# Mutating a nanobody at its interface with PhnN

The target was ribose 1,5-bisphosphate phosphokinase PhnN from Pantoea vagans. The site comprised a glycine-rich loop near its N terminus, several neighbouring loops and an arginine-rich helix.

Target sequence: MARLIWLTGPSGSGKDSLLDALRAAPPPRLLIAHRYITRAADAGGENHVALTETEFDRRAALGLFAVSWEAHGFRYGIGCETEQWLLRGQNVVVNGSRLHLAQAQARFGSQLLPVCLQVTPAVLAARLRQRGREDEAEIARRLARAAQPQPDGCLILNNDGALAETVCQLRQILELHQ

Starting nanobody: EVQLVESGGGLVQPGGSLRLSCAASGFKISHFDMSWVRQAPGKGLEWIGEIAPDGMLFYNPSLKSLVTISRDNSKNTLYLQMNSLRAEDTATYYCTAINDFGGDSLYTTTYWGQGTTVTVSS

Every structure and every effect on binding described here came from computation rather than experiment. Residues are numbered sequentially along each chain, not by an antibody scheme.

Initially, binder D33, E50 and D100 formed salt bridges with R141 or R145 of the target helix, against which binder W47 and F58 also lay. The binder's CDR3 reached the glycine-rich loop and the loops carrying target G44 and H72. Each mutant was made from, and compared with, the working design, meaning the best design up to that point.

## D104Q and S105Q

The CDR3 mutations D104Q and S105Q lowered predicted affinity. Binder D104 had hydrogen-bonded to the backbone of target G12, G14, K15 and D16, and binder S105 to that of target G44. Glycine-rich loops often cradle an anion with their backbone NH groups, so neutral glutamine may have been a poor substitute for aspartate. The mutant could not be placed reliably, leaving its contacts unknown.

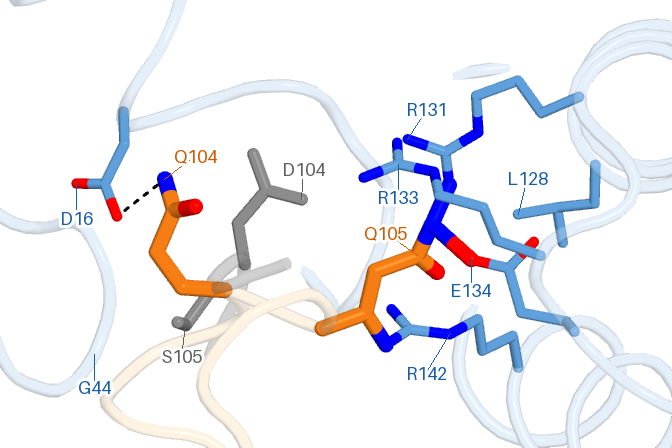
D104Q and S105Q near target D16, G44, R131 and R142, with old side chains gray, new ones orange and target residues blue. Throughout, dashed lines are the polar contacts of just the one model drawn; the text follows the consensus of the predictions, so the two can differ.

## E50Q and F58I

Predicted affinity was lower with E50Q and F58I in CDR2. Binder E50 had paired with target R141 and R145, while binder F58 had rested against target A144, R145 and Q148. Losing either the charge or the aromatic surface could have loosened the hold on the helix, although the mutant's modelled position was too uncertain to tell.

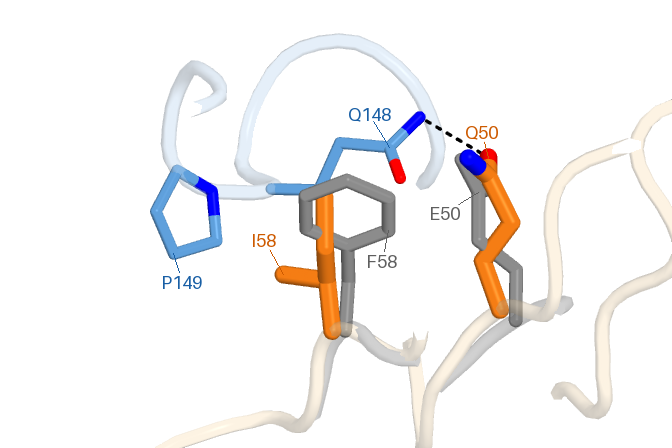
E50Q and F58I near target Q148 and P149, with the old binder superimposed on the new pose.

## D54G and D100E

Combining D54G in CDR2 with D100E in CDR3 gave lower predicted affinity. Binder D54 had contacted target L99, and binder D100 had formed a salt bridge with target R141. Glycine removed a side chain and may have made CDR2 more flexible, whereas glutamate preserved the charge. Without a dependable model, neither effect could be traced.

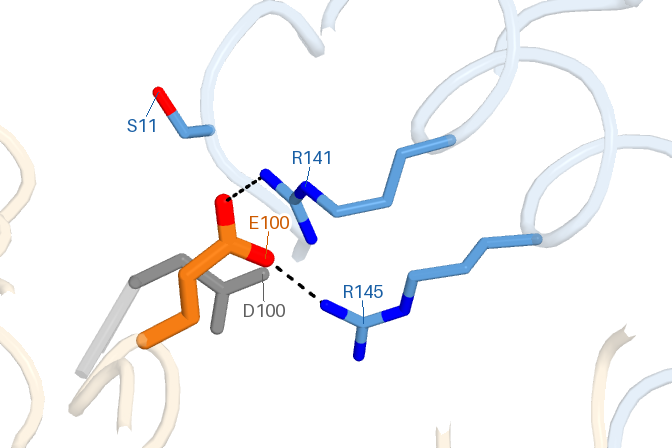
D100E near target S11, R141 and R145, with the old binder overlaid on the new pose.

## D100E and S105G

The mutant carrying D100E and S105G had higher predicted affinity and became the working design. Longer by a methylene group, binder E100 kept the salt bridge to target R141 and also reached R142 and S11. Binder G105 exchanged the serine's bond to target G44 for a backbone hydrogen bond to target R142. Nearby, binder G103 gained bonds to target G12 and D16, while binder N99 and G102 lost theirs to target H72.

CDR3 thus appeared to settle toward the glycine-rich loop. Since D100E had fared differently alongside D54G, its partner mutation evidently mattered.

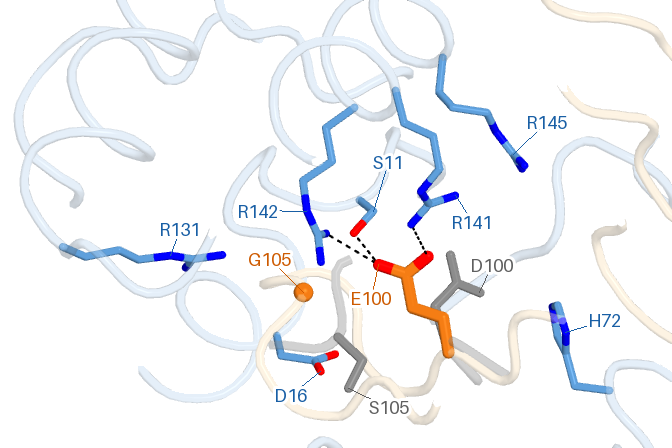
D100E and S105G with target S11, D16, H72, R141 and R142.

## D33A and G105D

D33A in CDR1 and G105D in CDR3 made predicted affinity much lower. Alanine could not maintain the salt bridge from binder D33 to target R145. Aspartate added bulk and charge where the backbone of binder G105 had bonded to target R142. Either change could have been costly, but no trustworthy structure emerged to distinguish them.

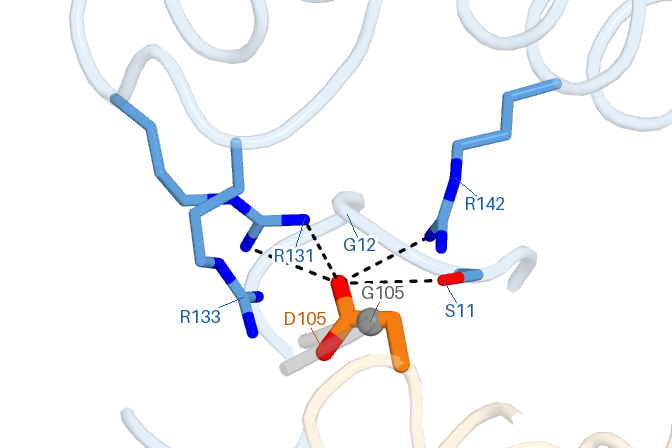
G105D beside target S11, G12, R131, R133 and R142.

## H31N and T108Y

With H31N in CDR1 and T108Y in CDR3, predicted affinity was essentially unchanged, and the working design was retained. Binder residue 31 lost its backbone hydrogen bond with target H72. Binder Y108 only grazed target R133, E138 and R142, whereas threonine had bonded to R142. Gains elsewhere, including a salt bridge from binder D54 to target R98, may have offset these losses.

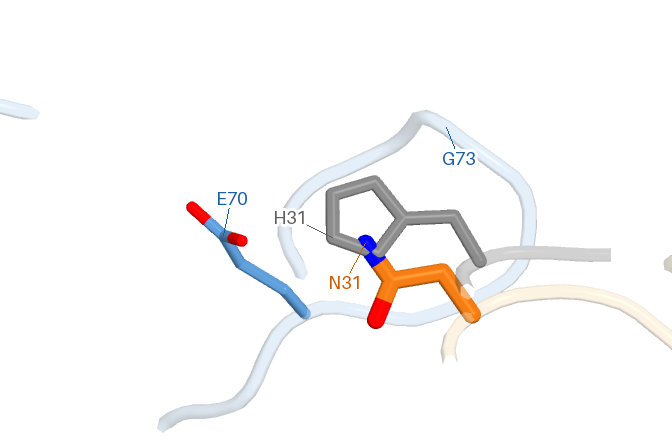
H31N beside target E70 and G73.

## M56Q and G105S

Predicted affinity fell with M56Q in CDR2 and G105S in CDR3. Both side chains made new hydrogen bonds, binder Q56 to target Q148 and binder S105 to target R131 and R142. However, binder G103 lost its bond to target D16, and binder D104 lost contacts with target G14 and K15. The local gains may have come at the expense of CDR3's fit in the glycine-rich loop.

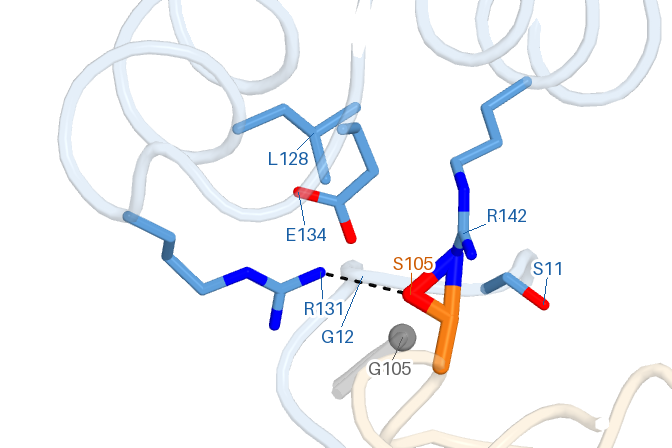
G105S among target G12, L128, R131 and R142.

## T108Y and T110K

The CDR3 pair T108Y and T110K raised predicted affinity, and both were carried forward. Binder T110 had made no persistent contact, but the long, positive lysine reached target E138, an acidic residue on the otherwise basic helix. Binder Y108 again made only glancing contacts, and binder N99 regained its bond to the target H72 backbone. Because T108Y had brought no gain alongside H31N, the new salt bridge was the likelier explanation, although T110K was not tested alone.

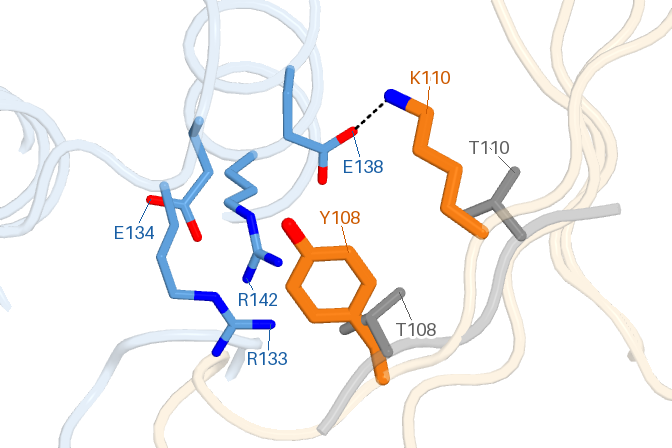
T108Y and T110K with target R133, E134, E138 and R142.

## D33E and Y107W

Introducing D33E in CDR1 and Y107W in CDR3 led to lower predicted affinity. In the working design, binder D33 paired with both R141 and R145 of the target; glutamate kept only R145. Binder W107 covered target G44 and G45, just as tyrosine had. The larger ring found no new partner, and the longer acid seemed to fit the arginines less well.

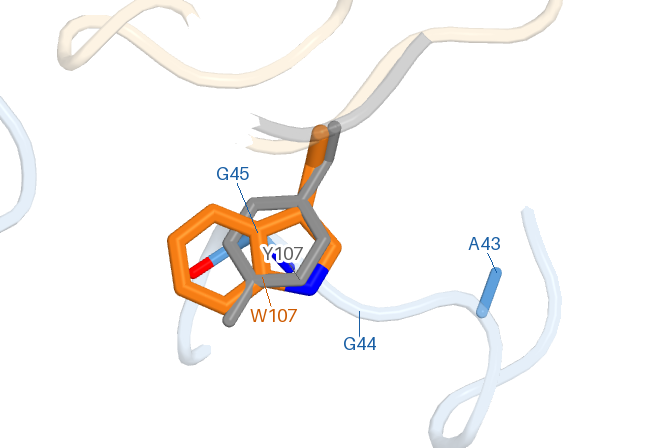
Y107W against target A43, G44 and G45.

## P53D and M56Q

Predicted affinity was higher with P53D and M56Q in CDR2, and this mutant became the working design. Where proline had lacked a stable contact, binder D53 lay against target H72 and hydrogen-bonded to its backbone. Binder D33 also gained a bond to that histidine. Binder Q56 merely brushed target R98 and Q148, so closer engagement of H72 was the more plausible source of the gain.

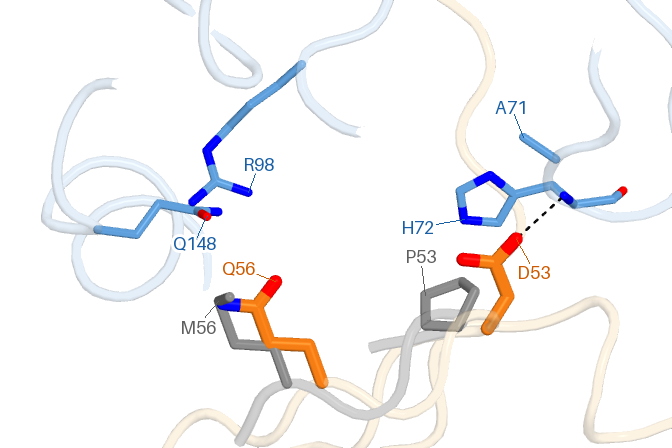
P53D and M56Q with target A71, H72, R98 and Q148.

## D33Y and L106Q

A large drop in predicted affinity followed D33Y in CDR1 and L106Q in CDR3. Binder Y33 hydrogen-bonded to target H72 and R145 but, being neutral, could not preserve the salt bridge. Binder Q106 touched target R133, yet lacked the leucine's backbone bond to it and its packing against target R131. Binder W47 and E50 also lost some packing on the helix, suggesting that the bulky tyrosine had disturbed its neighbours.

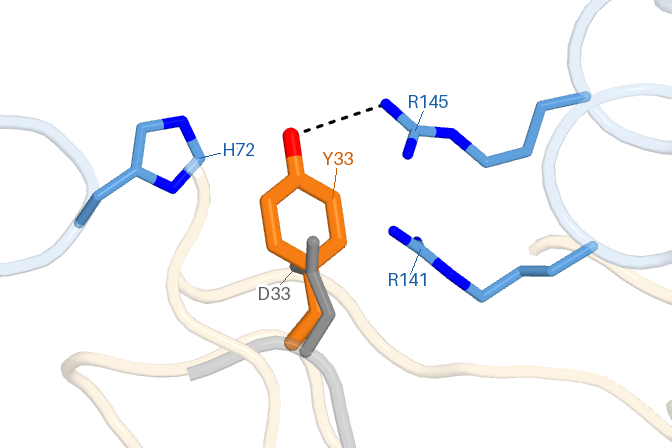
D33Y beside target H72, R141 and R145.

## D53E and F101L

D53E in CDR2 and F101L in CDR3 left predicted affinity about the same and were not adopted. Binder E53 preserved the bond to the target H72 backbone and added one to its side chain, while binder D33 lost its own bond to H72. Binder L101 replaced aromatic packing on target R39 with a backbone hydrogen bond. These exchanges appeared roughly to cancel.

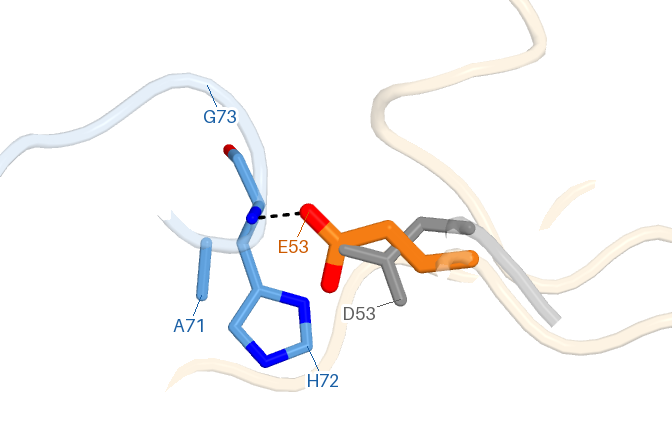
D53E beside target A71, H72 and G73.

## D53T and G105W

The mutant with D53T in CDR2 and G105W in CDR3 showed lower predicted affinity. Binder T53 scarcely reached target H72. Binder W105 fitted against target G12, L128, R131 and R142, but the adjacent binder D104 lost hydrogen bonds to target D16 and R131. The added packing apparently did not repay the lost polar contacts.

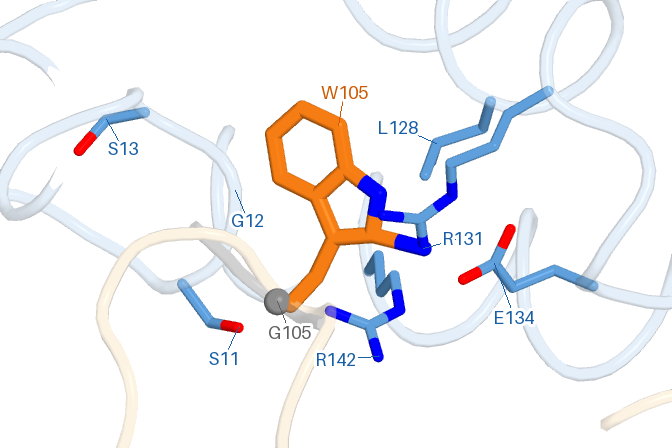
G105W among target G12, L128, R131 and R142.

## S35N and I98R

Predicted affinity held steady with S35N in CDR1 and I98R in CDR3, so neither was kept. Binder residue 35 remained at the margin of target R141. The binder's new arginine paired with target E138, but binder K110 lost that same partner. The arginine also lay near the like charges of target R141 and R142, so it probably just traded one salt bridge for another in a positive neighbourhood.

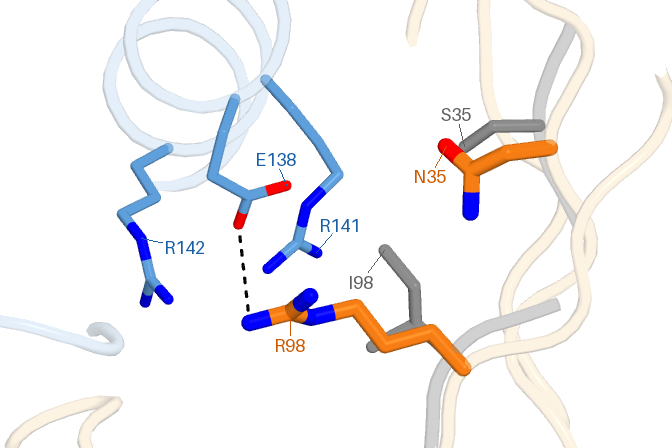
S35N and I98R with target E138, R141 and R142.

## D53L and Y59W

Together, D53L and Y59W in CDR2 lowered predicted affinity. Binder L53 still touched target H72, but its nonpolar side chain could not bond to the backbone, and the bond from binder D33 to H72 also disappeared. Binder residue 59 hardly contacted target A144 with either ring. As with threonine, the result suggested that binder position 53 needed to hydrogen-bond to the histidine as well as touch it.

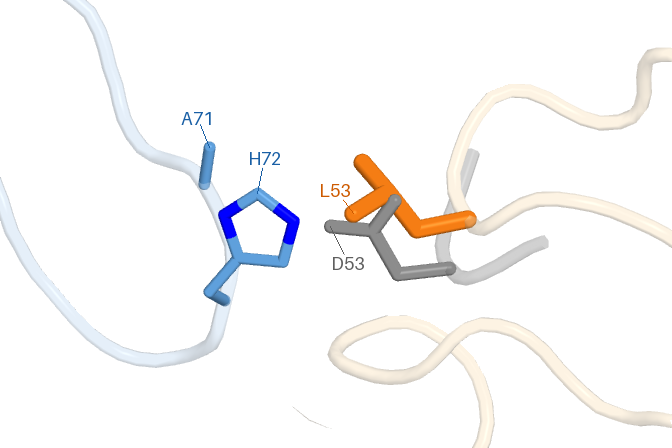
D53L beside target A71 and H72.

## H31S and K110N

H31S in CDR1 and K110N in CDR3 resulted in much lower predicted affinity. Short, neutral asparagine abolished the salt bridge to target E138. Binder S31 made a backbone hydrogen bond with target H72, but the former packing against H72 and G73 was gone, as were the bonds to H72 from binder D33 and D53. Weakening separate parts of the interface at once may explain the size of the drop.

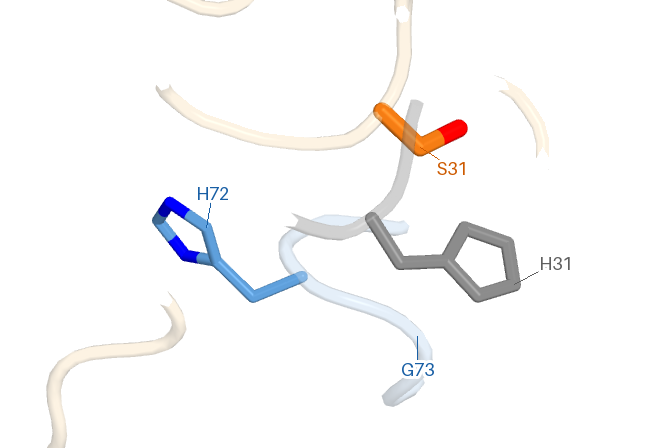
H31S beside target H72 and G73.

## The final design

The best design carried P53D, M56Q, D100E, S105G, T108Y and T110K. Its predicted affinity was much higher than that of the starting nanobody, and its interface was modelled with confidence.

Final sequence: EVQLVESGGGLVQPGGSLRLSCAASGFKISHFDMSWVRQAPGKGLEWIGEIADDGQLFYNPSLKSLVTISRDNSKNTLYLQMNSLRAEDTATYYCTAINEFGGDGLYYTKYWGQGTTVTVSS

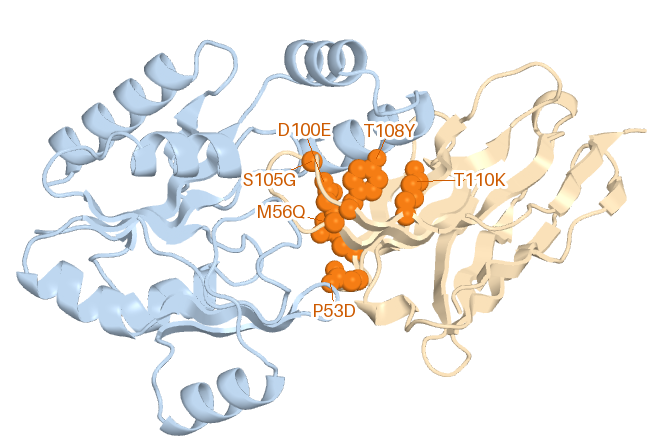
The final complex, with the target pale blue, the binder pale orange and side chains that differ from the start as orange spheres.

## What PhnN wants from a binder

Because the mutations came in pairs, preferences at single positions remain inferences. Along the target helix, the predictions favored complementary charges: acids at binder positions 33, 50 and 100 facing target R141, R142 and R145, and lysine at binder 110 facing target E138. The binder's aromatic W47 and F58 supplied packing alongside them.

At the glycine-rich loop, the favored arrangement was aspartate at binder 104, bonding to the target backbone, flanked by glycines at 103 and 105, with binder L106 against target R131. At target H72, the predictions favored an acid at binder 53, with glutamate apparently tolerated in place of aspartate, supported by binder H31, D33 and N99.

The changes to avoid, by these predictions, were replacing binder D33, even with glutamate, neutralizing binder E50, D104 or K110, putting threonine or leucine at 53, and adding a side chain at 105. New contacts seldom raised predicted affinity when they came at the cost of established salt bridges or the bonds to the glycine-rich loop.